# Exploring a minibinder for Sm protein G

The starting design is a 90-residue minibinder that pairs one strand with a strand of its target, Sm protein G from *Bigelowiella natans*, and rests two helices alongside. Structures and mutation effects are inferred from computer predictions, not measured.

Target: MSIKINIPDLKLFMEEEIQIQLKNKLCLKGTLRGFDQFLNIVLEKSSYSKESNYFDILIVRGNSIISVSKL

Starting design: NLNPSDAVFSIRMDSKNITVAEMKSILLRLVESLREQAKEEGVSLKEISPPILEATFRTMERFLKKHGLIDLVKGLAKIRAMIEEIVENN

Predicted structure:
């Protein structure tokens, strides 16, 4: 079971592959490279879960995030 | 749109296609998105933007260096300086 977290918990996920559930029902995965107190998140080598097409760097605004979990 | 919407900014760093101009365009769009968030949160751009911008710059720089794209690293440094000035003035 993946853990829902807030900003303090993201420190534990630094440099790990994570999954992000978005408000638009899409799901992202990628490597956590950074974050801020508003859950804006920088991912590397990320993709939507059903896609094989990777983004090299993706910045996700915190207001679009429902949950974050470690893969 | 009119409500908080998903703001996902992709930076595709294909070494054959990425230019300094494209990196600048994408990063300025990120800054504008952060400005909108600052207004929503009732804080300044300077208060909200540095951690995520630093993470973004560090990640981009690492990627560019890993792929030997040193001219783009130099371009990124110039963009970073410009953005830091924008942040300080807003």
């Amino acid at each position: 079971m993946s853990i829902k977290i807030n900003i303090p918990d993201l420190k534990l996920f630094m440099e790990e592959e994570i999954q992000i559930q978005l408000k638009n029902k899409l799901c992202l995965k990628g490597t956590l490279r950074g974050f801020d107190q508003f859950l804006n998140i920088v991912l590397e080598k990320s993709s939507y879960s059903k896609e094989s097409n990777y983004f090299d760097i993706l910045i996700v605004r915190g207001n679009s995030i429902i949950s974050v979990s470690k893969l | 749109n009119l409500n908080p919407s998903d703001a996902v900014f992709s930076i595709r760093m294909d070494s054959k296609n990425i230019t300094v101009a494209e990196m600048k365009s994408i990063l300025l769009r990120l800054v504008e998105s952060l400005r909108e968030q600052a207004k929503e949160e009732g804080v300044s751009l300077k208060e909200i933007s540095p951690p995520i911008l630093e993470a973004t710059f560090r990640t981009m720089e690492r990627f560019l260096k890993k792929h030997g794209l040193i001219d783009l690293v130099k371009g990124l440094a110039k963009i970073r300086a410009m953005i830091e000035e924008i942040v300080e003035n807003n």

Binder Ala7, Phe9 and Ile11 make backbone hydrogen bonds to target Arg61, Ile59 and Ile57. The helices cover target Phe38 and Val42, while binder Glu40 forms a salt bridge with target Arg61.

Each candidate mutates the baseline, the best design so far, initially the starting design. Mutated positions always belong to the binder.

## 1. F9L/R62S

Phe9 bonds to target Ile59 through its backbone; Arg62 lies near the like-charged target Arg33. Is this candidate predicted to improve on the baseline?

No, it is roughly equal. Leu9 keeps the bond and Ser62 loses contact. Removing the possible repulsion brings no evident net gain.

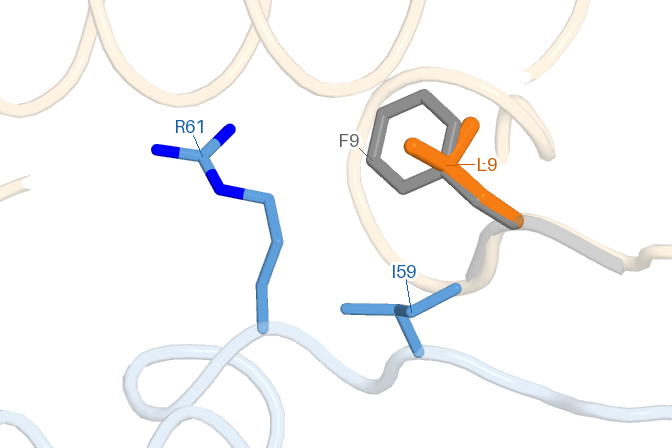
F9L beside target Ile59 and Arg61, with the old side chain gray, the new orange and target residues blue. These views use one predicted model apiece and draw its polar contacts as dashes; the text goes by what most predictions agree on, which may be fewer bonds.

## 2. A7R/A55N

Ala7 makes a backbone bond to target Arg61, and Ala55 touches target Val42. Should we expect a boost in binding?

No, expect a decline. Asn55 bonds to target Phe35's backbone, but Arg7 loses its bond and brings positive charge near target Arg61. Repulsion may contribute.

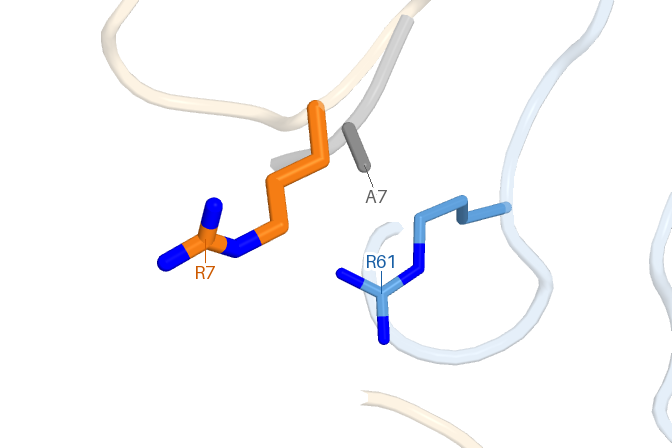
A7R beside target Arg61.

## 3. V8A/T59V

Val8 touches target Leu58; Thr59 touches target Glu44 and Ile57. Does the modelled binder bind better?

Yes, better, and this becomes the baseline. Ala8 keeps its contact, and Val59 adds target Arg33. Replacing a hydroxyl with a methyl may suit the nonpolar target Ile57, though neither mutation is isolated.

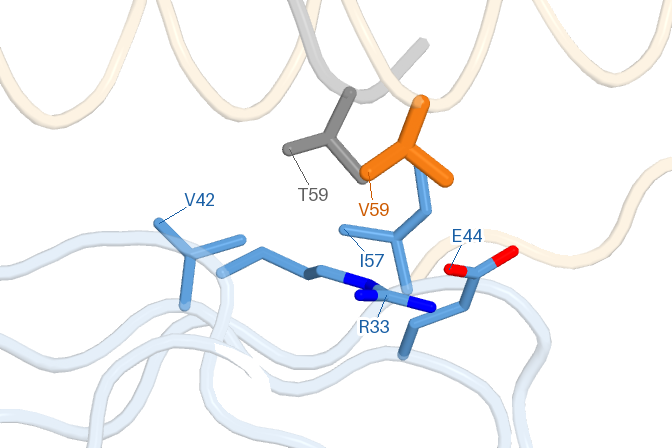
T59V among target Arg33, Val42, Glu44 and Ile57.

## 4. S5A/I48M

Ser5 has no lasting contact, while Ile48 rests on target Phe38. Is the binder predicted to attach better?

No, about as before. Ala5 stays free and Met48 reaches the same ring, which apparently accepts either hydrophobic partner.

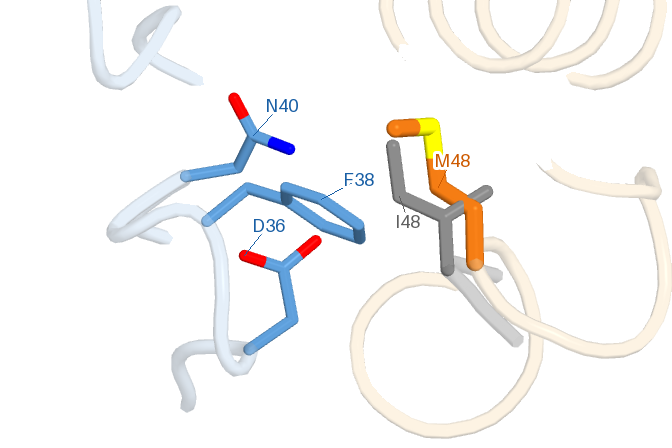
I48M near target Asp36, Phe38 and Asn40.

## 5. P4A/F9Y

Here Pro4 touches target Leu26 and Tyr48, and Phe9 both bonds to and leans on target Ile59. Do these mutations strengthen predicted binding?

No, it stays about the same. Ala4 only grazes the target, while Tyr9 preserves both interactions, suggesting room for a hydroxyl.

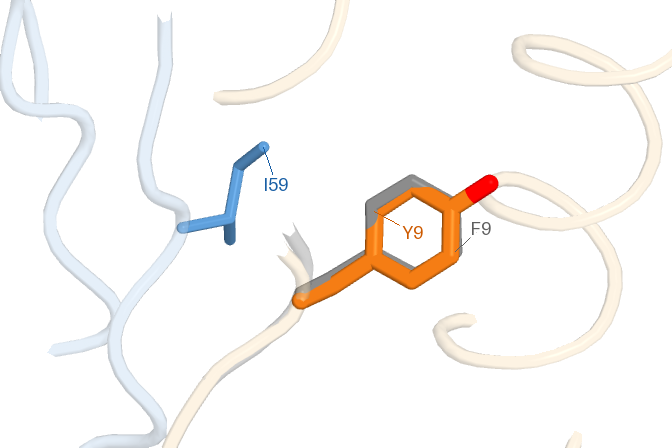
F9Y beside target Ile59.

## 6. A8V/M13L

Ala8 touches target Leu58; Met13 contacts target Asp56 and Ile57. Is predicted binding left intact?

Yes, and it improves, making this the baseline. The restored Val8 still touches target Leu58. Leu13 lies against target Phe55 and pairs with its backbone, while binder Arg12 gains a salt bridge to target Asp56. Extended strand pairing plausibly helps, though Val8 may contribute.

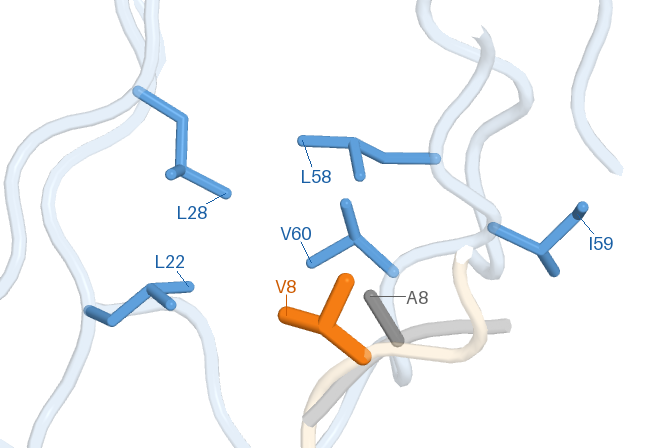
A8V among target Leu22, Leu28, Leu58, Ile59 and Val60.

## 7. K24R/P51K

Lys24 makes no regular contact; Pro51 touches target Asp36. Is this candidate a predicted improvement?

No, it is roughly equal. Arg24 remains free, and Lys51 touches the aspartate without forming a salt bridge.

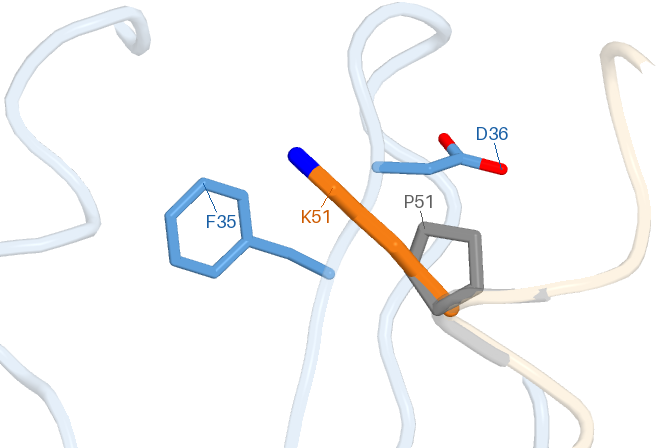
P51K near target Phe35 and Asp36.

## 8. F9L/D14L

Phe9 rests on target Ile59, and Asp14 on target Tyr54. Should we expect a boost?

No, expect a steep decline. Leu14 still touches the tyrosine, but Leu9 keeps only its backbone bond, and binder Ile11 and Ser15 lose contacts with target Phe55 and Asn53. F9L was tolerated in candidate 1, so D14L or the changed baseline may be responsible.

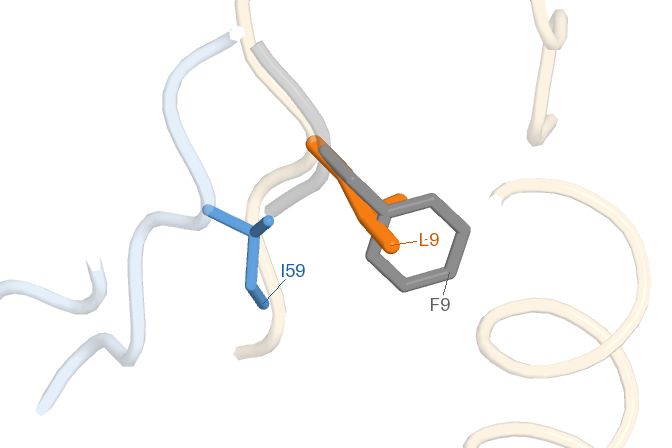
F9L beside target Ile59.

## 9. E41D/K66Y

Glu41 touches target Phe38; Lys66 has no stable partner. Is binding predicted to be better?

No, about the same. The shorter Asp41 leaves the ring, while Tyr66 reaches target Tyr48 and Lys50. Gains and losses may cancel.

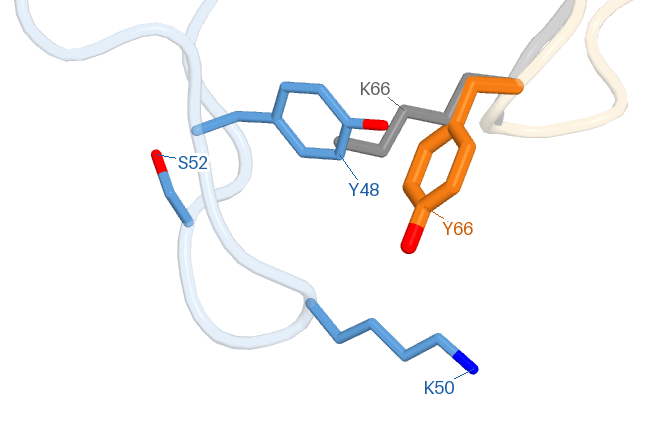
K66Y near target Tyr48, Lys50 and Ser52.

## 10. L13F/E41R

Leu13 pairs with and lies against target Phe55; Glu41 touches target Phe38. Does the modelled binder attach better?

No, about as before. Both replacements keep those contacts, suggesting that position 13 accommodates another large hydrophobe and that charge matters little at 41.

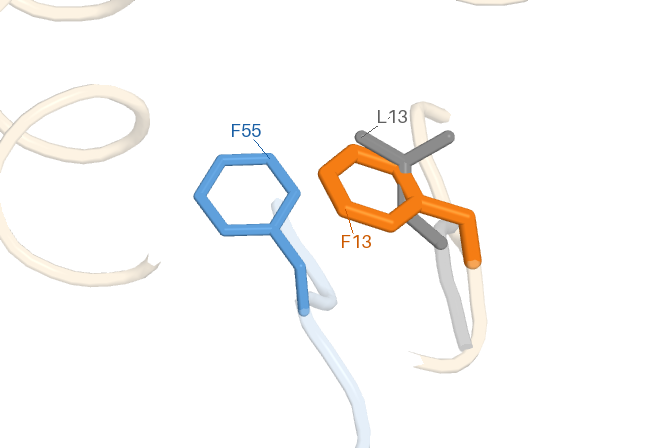
L13F beside target Phe55.

## 11. P4Q/I11M

Pro4 now has no steady partner, whereas Ile11 contacts target Phe55, Ile57 and Ile59. Does predicted binding strengthen?

No, it weakens. Gln4 stays free, and Met11 packs only against target Ile57. Binder Arg12 loses its salt bridge and Leu13 its backbone pairing. Branched isoleucine probably seats this strand better.

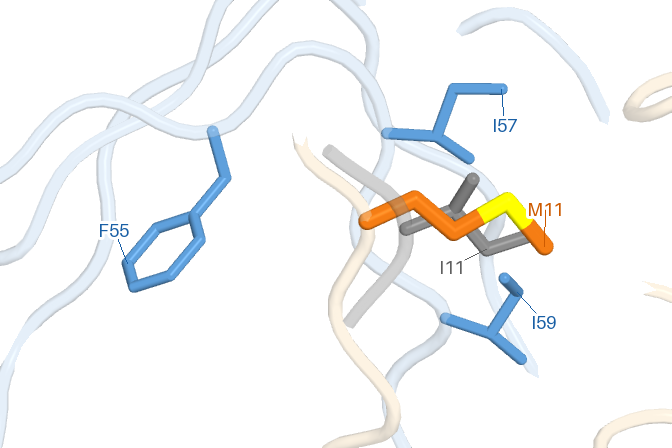
I11M near target Phe55, Ile57 and Ile59.

## 12. L2M/F9I

Leu2 has no settled contact; Phe9 leans on target Ile59. Is predicted binding left intact?

No, it is impaired. Met2 remains free, and Ile9 keeps the backbone bond but loses the packing. That loss may matter, although Leu9 was tolerated on the starting design.

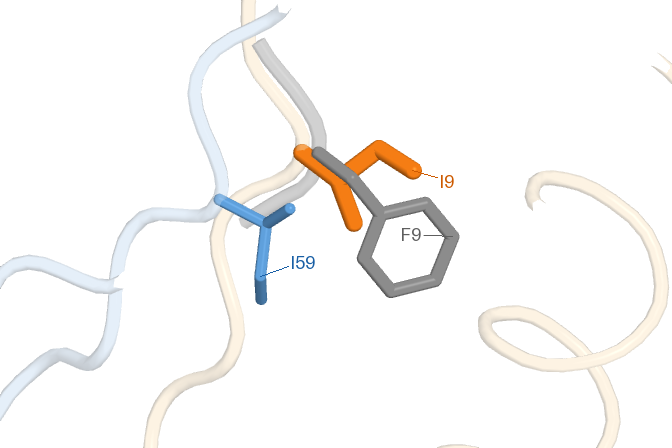
F9I beside target Ile59.

## 13. F9M/L13R

Phe9 and Leu13 pair with and rest on target Ile59 and Phe55, respectively. Is this candidate predicted to beat the baseline?

No, it is a large step backward. Met9 keeps its contacts, but Arg13 leaves target Phe55 for Tyr54, and the binder shifts. Charge at this hydrophobic site is the likelier cause.

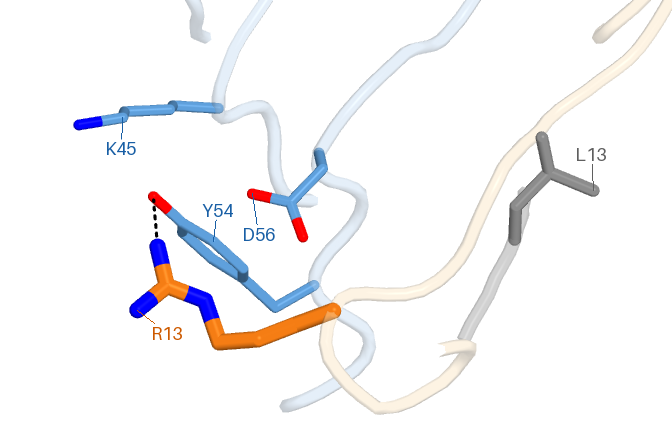
L13R near target Lys45, Tyr54 and Asp56, with the old binder overlaid on the new pose.

## 14. P4K/R58Q

Pro4 lacks a lasting contact; Arg58 hydrogen-bonds to target Arg33's backbone. Should we expect stronger binding?

No, expect a decline. Lys4 gains a salt bridge to target Glu51, but Gln58 loses contact and binder Arg12 loses its bridge. The new pairing seemingly cannot offset these losses.

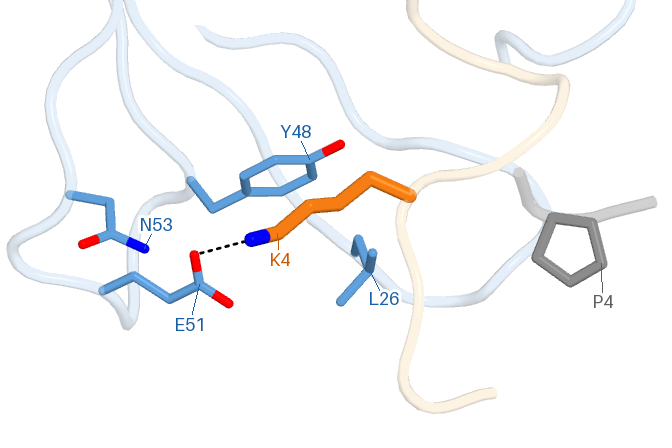
P4K near target Leu26, Tyr48, Glu51 and Asn53, with the old binder overlaid on the new pose.

## 15. E47Q/I52V

Glu47 makes a backbone bond with target Gln37; Ile52 touches target Phe35, Asp36, Asn40, Val42 and Ile59. Does the modelled binder bind better?

No, about the same. Gln47 keeps the bond, and Val52 retains only target Val42 and Ile59, perhaps the contacts that matter most.

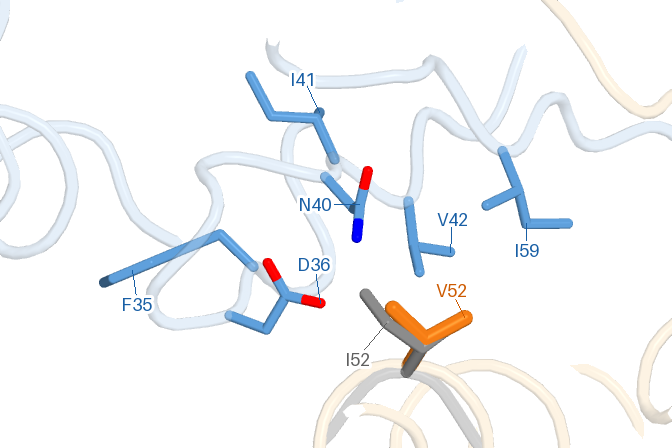
I52V among target Phe35, Asp36, Asn40, Ile41, Val42 and Ile59.

## 16. A7G/L13K

Ala7 and Leu13 pair with the backbones of target Arg61 and Phe55. Is the binder predicted to attach better?

No, far less well. Gly7 keeps its bond, but Lys13 moves to target Tyr54, the binder shifts, and its Arg12 salt bridge breaks. The resemblance to candidate 13 again implicates positive charge here.

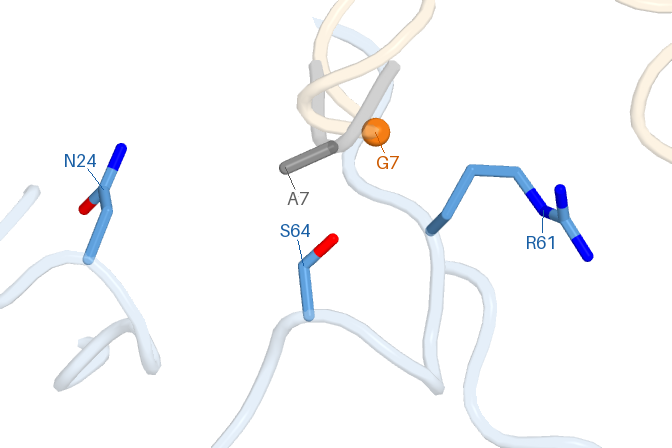
A7G near target Asn24, Arg61 and Ser64.

## 17. R12Q/L13A

Arg12 forms a salt bridge with target Asp56, and Leu13 covers target Phe55. Does predicted binding strengthen?

No, it gets much weaker. Gln12 hardly reaches the target, and Ala13 trades target Phe55 for a backbone bond to Asp56. Lost charge pairing and lost bulk could both contribute.

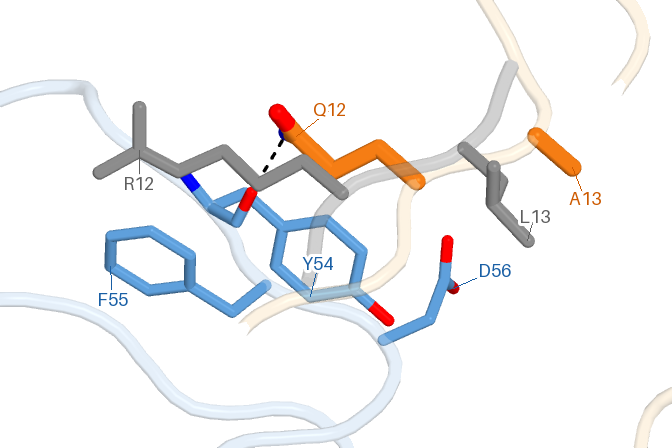
R12Q/L13A near target Tyr54, Phe55 and Asp56.

## 18. L13V/R58H

Leu13 rests on target Phe55; Arg58 bonds to target Arg33's backbone. Is predicted binding left intact?

No, it is impaired. Val13 keeps its contacts, but His58 loses the bond. As in candidate 14, arginine's reach may be missed, though the smaller valine could also cost something.

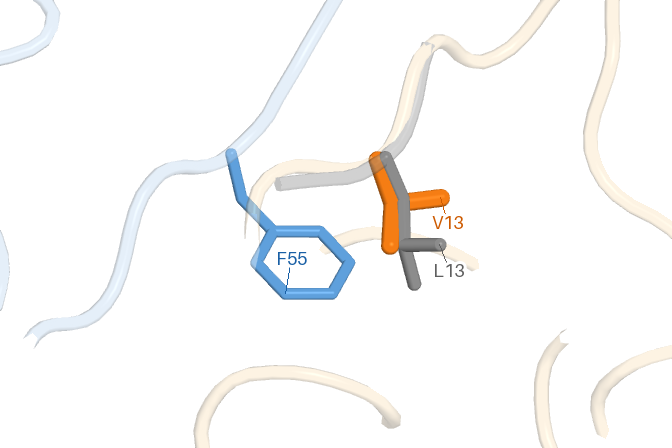
L13V beside target Phe55.

## What the target wants

Candidate 6 is the best overall, predicted to bind far better than the starting design, with a confidently modelled interface. Its net mutations are M13L/T59V.

Final design: NLNPSDAVFSIRLDSKNITVAEMKSILLRLVESLREQAKEEGVSLKEISPPILEATFRVMERFLKKHGLIDLVKGLAKIRAMIEEIVENN

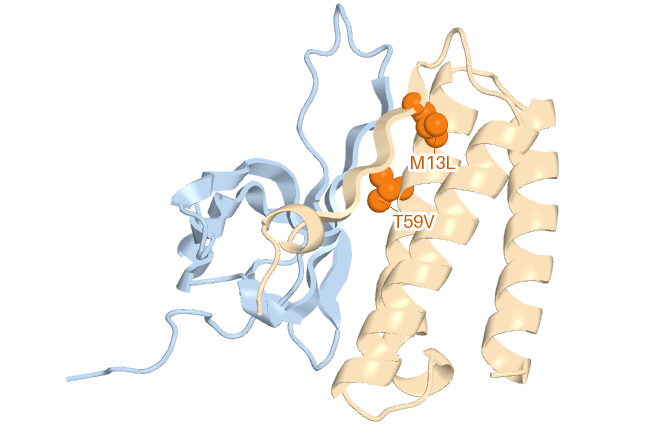
The final complex, with the target pale blue, the binder pale orange and changed side chains as orange spheres.

Because mutations came in pairs, individual preferences remain inferences. The predictions favor a binder strand paired along target Asn53 to Arg61, with an aromatic residue at 9 against target Ile59, isoleucine at 11, and leucine or phenylalanine at 13 against target Phe55. Binder Arg12 complements target Asp56, and Asp14 is best retained.

On the helices, they favor hydrophobic residues at 48, 52 and 59, covering target Phe38, Val42 and Phe55, respectively, and arginine at 58 to reach target Arg33's backbone. Binder positions 41, 47 and 51 appear more forgiving.

The predictions argue against positive charge at 7 or 13, a tiny side chain at 13, and new peripheral contacts gained at the expense of the paired strand.